Student: What is the starting design, and how does it sit on its target?

Tutor: It is a nanobody against a putative RNA methylase from Peptostreptococcaceae. Every structure and binding effect here is predicted, and none is measured.

Student: The target sequence is: MITNINSKDNEKLKYTRALLKSKNRNKESKFIIEGYRIVMLALECMANLDYVFINEEFENKKEHVKLLEDLDKKNTKIYKTTNKNFKELVDTENTQGIIGVVSFKKKN

The starting binder is: DVQLQASGGGSVQAGGSLRLSCVASQNISGIQALGWYRQVPGSQRERVALILQPVIFYAGSVEGRFTISRDNAKNSIYLQMNNLKPEDSAVYYCRAVDEDDYWGQGTQVTVSS

Folding the sequences together gives this model.
């Protein structure tokens, strides 16, 4: 199930943007992974993958669609946003159009 | 285009140690995923250890015995393998993952009883 998020003021989008700062990643015990292959590896490793964001173009490749199906089978939340909003979540010019938010395993 | 050259394999008796090295042709400091995999004939490659920066994952069968590390200054990835068992015998492949998937050519590890 893909949830569309188009407003830049959406709470999930704002939370994810805040994780670009290391202070917030440390506070929340989370890190960001970027790219199709990297998200696939996180899934294979049973990393605690909280959710992913995709851009408008991510679904253009069949292997990308397969990854989304696998994420859905694992009940990972999938959010789709505009290309403009997605660019604010990444540092790269040539994004593959997917990022993941992963939790460290928190004790306590 | 990243080329990976694996080395450090060899023959060792059970209980012994080996250190595998993998040298990359490019700067690896920005690569988020670096790992070691192994394969025995007739089986799929299996993940042994993976750095998914900043977190490290190990296969259960090697946890506590193997240690993956990276040295960005030497463009190198290492696998320290301690308390080796015959079941660890395989060809070991290093891997780097960015936009593309890069594999070393492998180095044979043989552990005798």
């Amino acid at each position: 199930m893909i949830t569309n998020i188009n407003s830049k003021d959406n709470e999930k989008l704002k939370y994810t943007r805040a994780l670009l700062k290391s202070k917030n990643r440390n506070k929340e015990s989370k890190f960001i992974i970027e790219g199709y292959r990297i998200v696939m590896l996180a899934l294979e490793c049973m990393a605690n993958l909280d959710y992913v964001f995709i851009n408008e173009e991510f679904e253009n490749k069949k292997e990308h669609v397969k990854l989304l199906e696998d994420l859905d089978k694992k009940n990972t939340k999938i959010y789709k946003t505009t290309n403009k909003n997605f660019k604010e979540l990444v540092d790269t010019e040539n994004t593959q159009g997917i990022i993941g938010v992963v939790s460290f395993k928190k004790k306590n | 285009d990243v080329q990976l050259q694996a080395s450090g394999g060899g023959s060792v008796q059970a209980g012994g140690s080996l250190r595998l090295s993998c040298v990359a042709s490019q700067n690896i400091s920005g690569i988020q995923a670096l790992g070691w995999y192994r394969q025995v004939p007739g089986s799929q490659r299996e993940r042994v250890a993976l750095i998914l920066q900043p977190v490290i994952f190990y296969a259960g069968s090697v946890e506590g015995r193997f240690t993956i590390s990276r040295d960005n200054a030497k463009n190198s990835i290492y696998l320290q393998m301690n308390n080796l068992k015959p079941e660890d015998s395989a060809v070991y492949y290093c891997r780097a993952v960015d936009e593309d998937d890069y594999w070393g050519q492998g180095t044979q590890v043989t552990v005798s009883s």

Which residues meet?

Tutor: Numbering runs sequentially along each chain, without an antibody scheme. In the binder's CDR1, Q32 hydrogen-bonds to the backbone of target I32 and E34 and touches I33. In CDR2, L52, P54, V55 and F57 cover a largely hydrophobic patch of target F31, I33, A42, C45, A47 and F104. Framework R47 also meets target C45. From CDR3, V97 rests against the target helix bearing R37, I38 and L41, while D101 lies beside R37.

Student: The first step combines I56T, F57Y and E99Y. What happens?

Tutor: Computed binding goes up, and this becomes the parent, the design that later substitutions are made on and compared with. Binder E99 only grazed the target. Y99 hydrogen-bonds to target E34 and the N94 backbone, lies against Q96, and bonds to R37 through its own backbone. Y57 keeps the old phenylalanine's contacts, and position 56 makes no lasting contact either way. Y99 is a plausible contributor, but the substitutions arrive together.

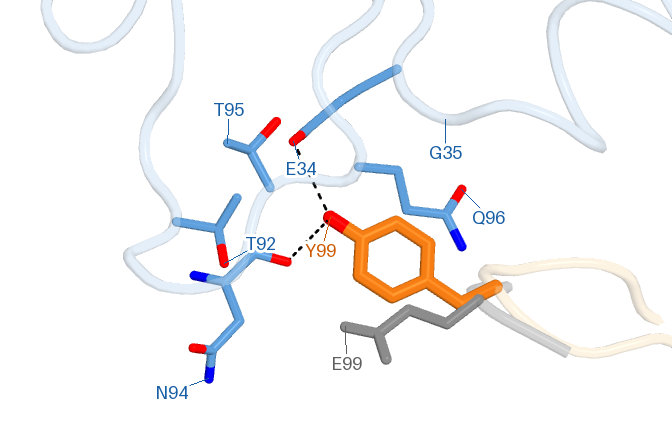
E99Y, with the old side chain gray, the new one orange, and target residues including E34, N94 and Q96 blue. Only one of the repeated predictions is pictured each time, with dashes for its possible hydrogen bonds; the text counts only contacts that most of the models share.

Student: What about V97L, in CDR3?

Tutor: Computed binding holds level, so the parent stays. Leucine meets the same target R37, I38 and L41 as valine. Binder R47 gains a salt bridge to target E44, while Q32 and Y99 each lose a hydrogen bond, so the changes may offset one another.

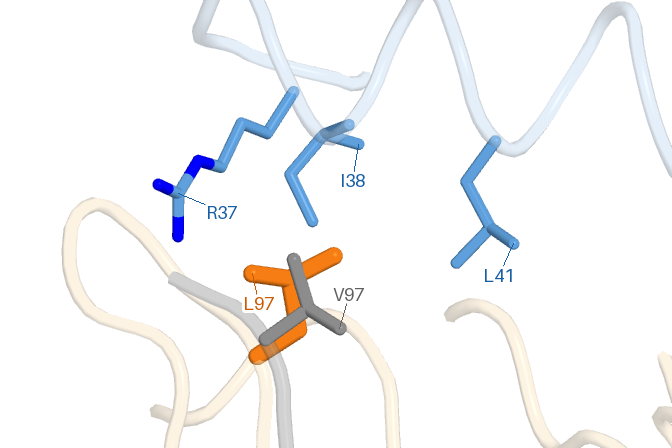
V97L beside target R37, I38 and L41.

Student: And L52M, in CDR2?

Tutor: There is no real change in computed binding, and leucine stays. Methionine keeps target F31, I33 and A42 and also reaches I38 and L41. A flexible hydrophobic chain seems to suit this patch, though its longer reach brings no advantage.

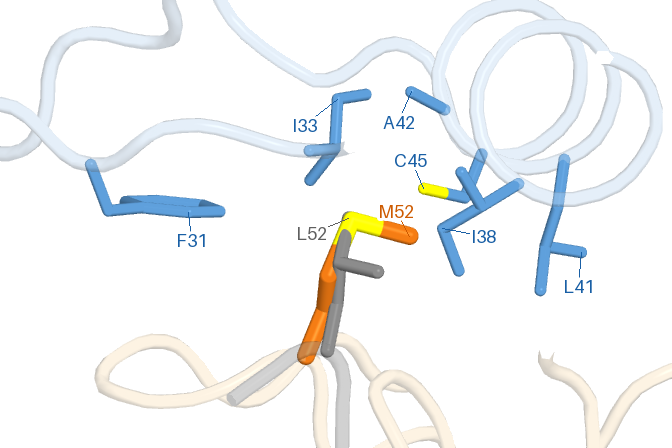
L52M among target F31, I33, I38, L41 and A42.

Student: How does Y57P fare?

Tutor: Computed binding goes down. The tyrosine ring covered target C45 and A47, and proline engages neither. Binder Q32 also loses its hold on target I32 and I33. Proline is probably too short to replace the ring, and it may distort the local backbone.

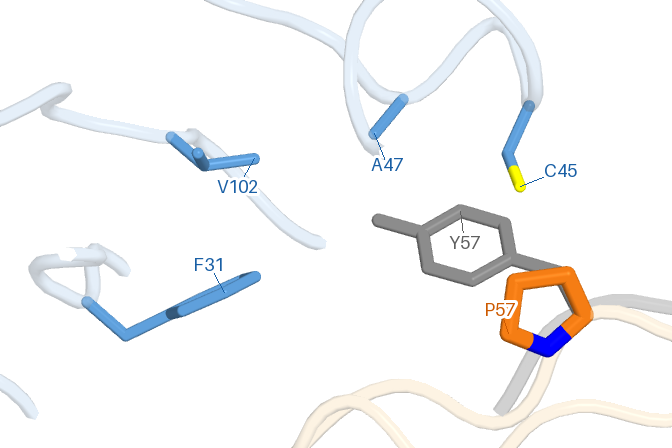
Y57P near target C45 and A47.

Student: What does Q32L do in CDR1?

Tutor: It sends computed binding sharply down. The parent's glutamine hydrogen-bonds to the backbone of target I32 and touches I33, whereas leucine makes no lasting contact. Backbone groups along a strand favor polar partners, so the likely reason is that leucine lacks glutamine's amide.

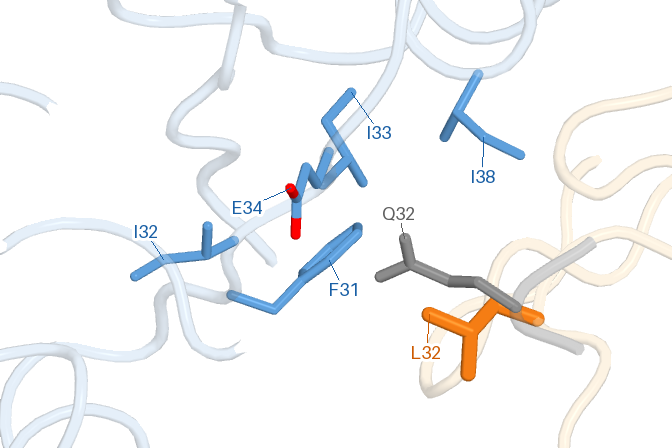
Q32L beside target I32, I33 and E34.

Student: Next is L52P.

Tutor: Computed binding goes down a long way. Proline gives up leucine's contacts with target F31, I33 and A42. Binder Q32 slips off I32 and I33, and V55 leaves F104. Set beside methionine, this suggests that position 52 needs enough length to fill the patch, an unconstrained backbone, or both.

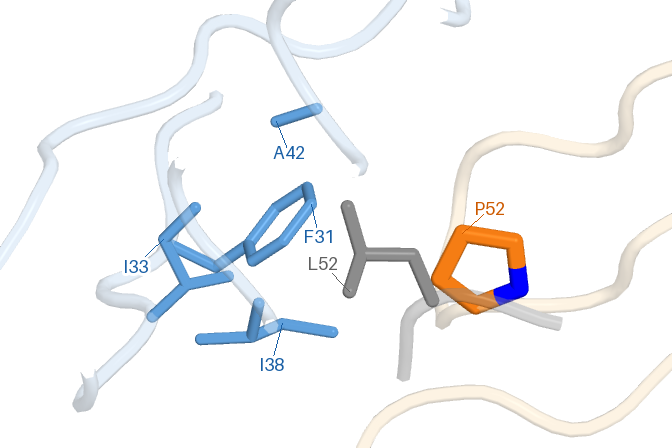
L52P facing target F31, I33 and A42.

Student: What about L50F, L52F and D101G together?

Tutor: Down goes computed binding, by a large margin. Binder L50 touched target L41 and C45, and F50 keeps only L41. F52 trades I33 for I38 and L41, G101 hardly reaches R37, and Q32 loses its hydrogen bond. The neighboring rings may crowd the site, but I cannot separate that from the missing aspartate.

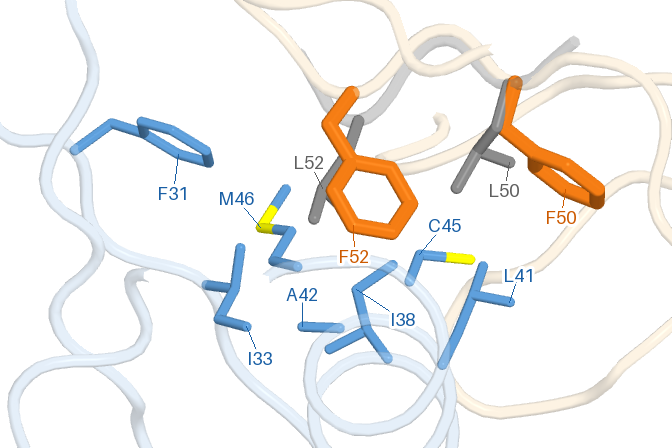
L52F and L50F with target F31, I33, I38, L41, A42 and C45.

Student: And Q32E with L50F and L52W?

Tutor: Computed binding goes far down. The binder no longer has a reliably predicted placement, so there are no new contacts to interpret. Glutamate cannot donate a hydrogen bond as glutamine does, and the rings are bulkier than the leucines, but these are only possible causes.

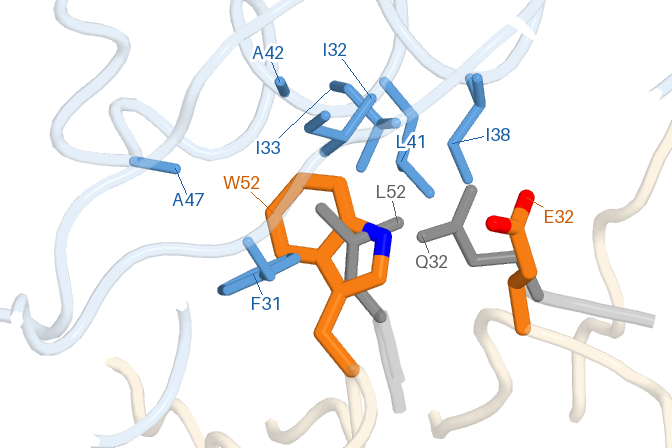
L52W and Q32E with target F31, I32, I33 and A42.

Student: What happens with Y57F?

Tutor: Computed binding is essentially unchanged, and the parent keeps tyrosine. Both rings lie against target C45 and A47. Together with the proline result, this suggests that the ring's surface matters and the hydroxyl is dispensable.

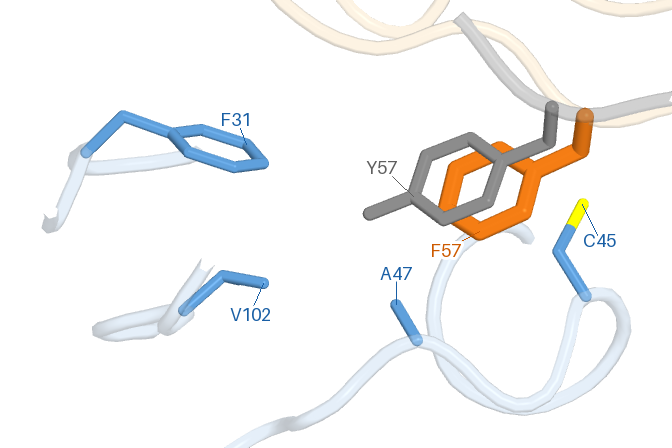
Y57F near target C45 and A47.

Student: How about P54E, in CDR2?

Tutor: Computed binding goes up, making this the new parent. Proline touched target F31, yet glutamate has no persistent partner. Instead, neighboring binder Q53 now meets F31 and hydrogen-bonds to the I32 backbone. Binder Q32 gives up that backbone and settles at target E34, while Y99 loses its bond to N94. Removing proline may free the loop to sit better, which would make the benefit indirect.

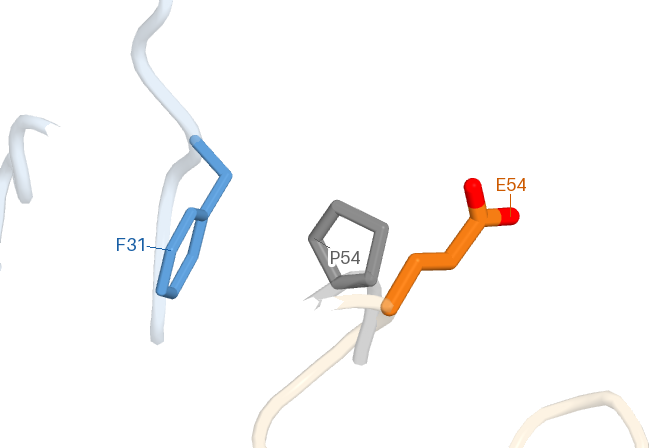
P54E beside target F31.

Student: What does V97L do on this parent?

Tutor: It leaves computed binding about where it was, so valine stays. Leucine keeps target R37 and I38 but loses L41. Binder D101 gains a salt bridge to R37, while R95 brings a like charge close to it and Y99 loses its bond there. The larger side chain again offers no net benefit.

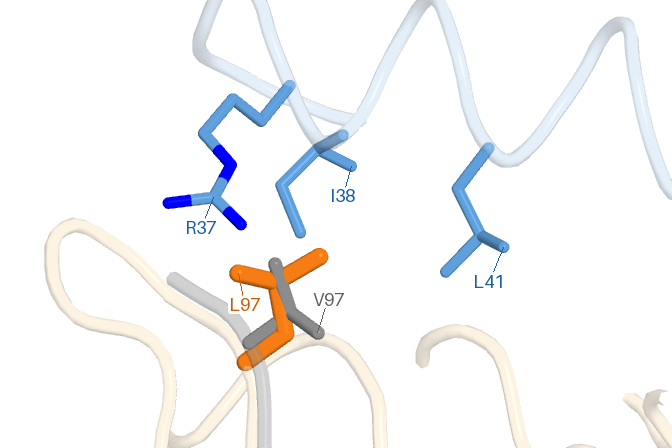
V97L alongside target R37, I38 and L41.

Student: Now Q53I, V97E and Y99S together.

Tutor: Computed binding hardly moves, and the parent stands. I53 touches target F31 and I33 without glutamine's hydrogen bond. E97 only brushes the target helix, and S99 gives up tyrosine's hydrogen bonds. Binder D101 gains a salt bridge to target R37, but the contacts do not really explain why so much loss is tolerated. That cautions against calling V97 or Y99 essential.

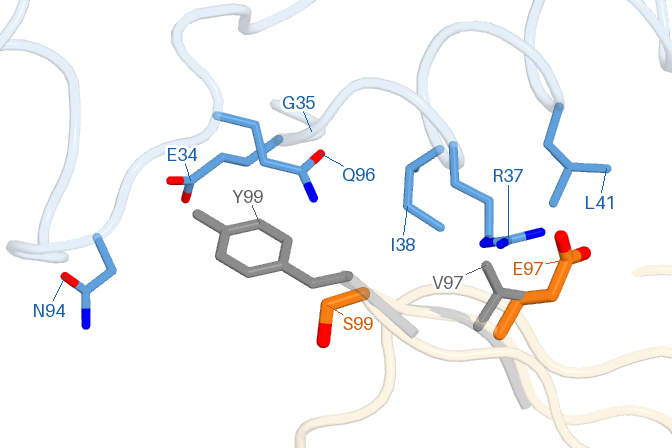
Y99S and V97E with target E34, R37, I38, L41 and Q96.

Student: What about Q32M, L52V and Q53V?

Tutor: Computed binding goes down steeply. M32 touches target I33 and I38 but loses glutamine's hydrogen bond to the E34 backbone. V52 keeps only F31, giving up I33 and A42, and V53 loses the bond to the I32 backbone. The changes at 32 and 52 echo earlier losses, though neither is isolated here.

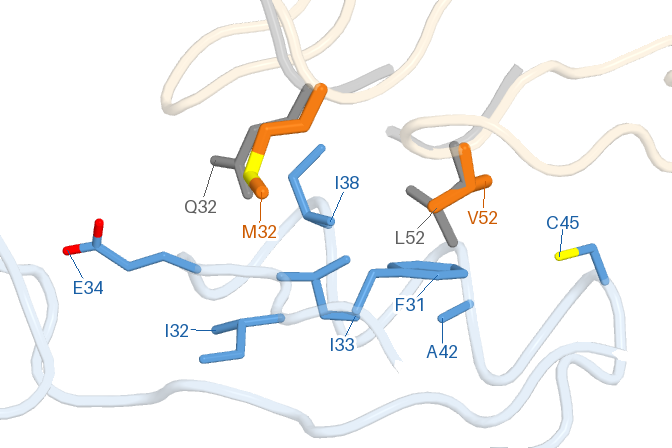
Q32M and L52V with target F31, I33, E34, I38 and A42.

Student: And V55L, Y57F and Y99E?

Tutor: The outcome for computed binding is a tie, so none is carried forward. L55 still meets target F31 and F104, which binder E54 now touches too, and F57 still covers C45 and A47. E99 replaces tyrosine's network with a backbone hydrogen bond to target Q96. Tyrosine is again dispensable, at least in this combination.

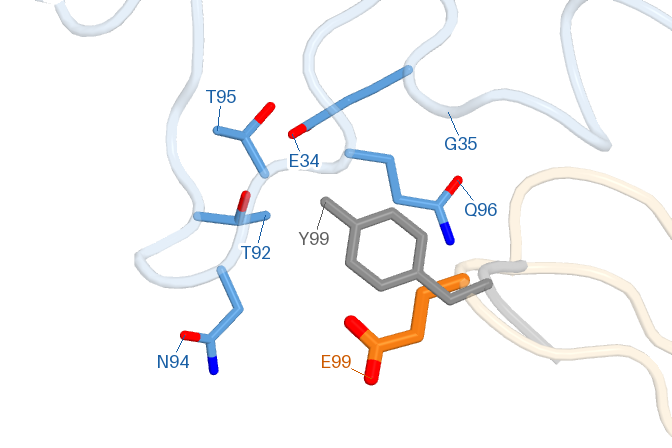
Y99E near target E34, G35 and Q96.

Student: What does Q53I do alone?

Tutor: Computed binding stays much the same, and glutamine remains. Isoleucine loses the hydrogen bond to the target I32 backbone but keeps F31 and adds I33. Hydrophobic contact may compensate, so that bond is unlikely to be the whole explanation for the P54E gain.

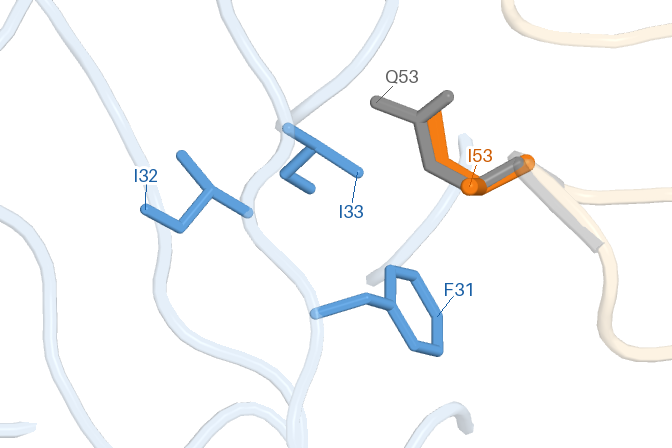
Q53I beside target F31, I32 and I33.

Student: How do L52H, Y99F and D100E fare?

Tutor: Computed binding goes down heavily. H52 meets target I33, I38 and A42 but loses F31. F99 still lies against E34, G35 and Q96, without tyrosine's hydrogen bonds, and E100 loses aspartate's faint contact with R37. Since other replacements at 99 are tolerated, I suspect the polar histidine in a hydrophobic patch, though this step cannot establish that.

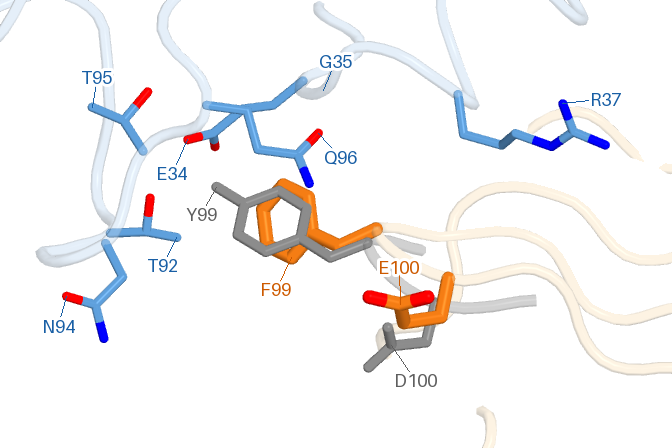
Y99F and D100E with target E34, G35, R37 and Q96.

Student: Which design is best overall?

Tutor: The parent carrying P54E, I56T, F57Y and E99Y. Its computed binding is far above the start's, and its interface is confidently predicted.

Its sequence is: DVQLQASGGGSVQAGGSLRLSCVASQNISGIQALGWYRQVPGSQRERVALILQEVTYYAGSVEGRFTISRDNAKNSIYLQMNNLKPEDSAVYYCRAVDYDDYWGQGTQVTVSS

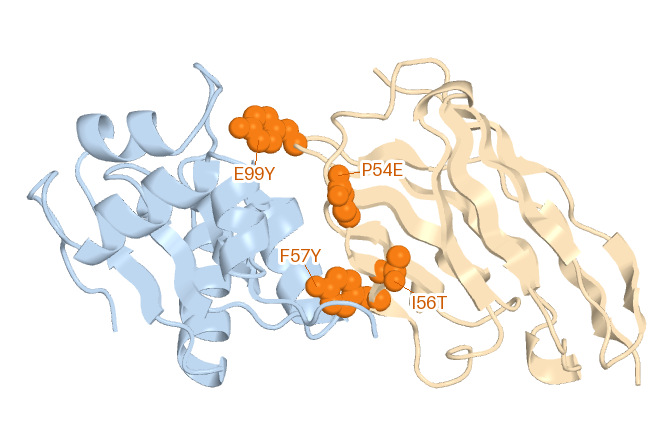
The final complex, with the target pale blue, the binder pale orange, and side chains that differ from the start as orange spheres.

Student: So what does this target want from a binder?

Tutor: The predictions favor glutamine at binder position 32, bonding to the target backbone around I32 and E34, and a flexible hydrophobic side chain, leucine or methionine, at 52 against F31, I33 and A42. They favor an aromatic ring at 57 over target C45 and A47, and glutamate over proline at 54, probably for the loop's sake.

Other positions look more forgiving. Binder 53 accepts glutamine or isoleucine, while 55 and 97 accommodate valine or leucine. Y99 makes a polar network around target E34 and R37, but is replaceable in some combinations.

The predictions argue against leucine at 32 and proline at 52 or 57. Aromatic rings at 50 and 52, valine or histidine at 52, and glutamate or methionine at 32 also deserve caution, although those appear only alongside other substitutions.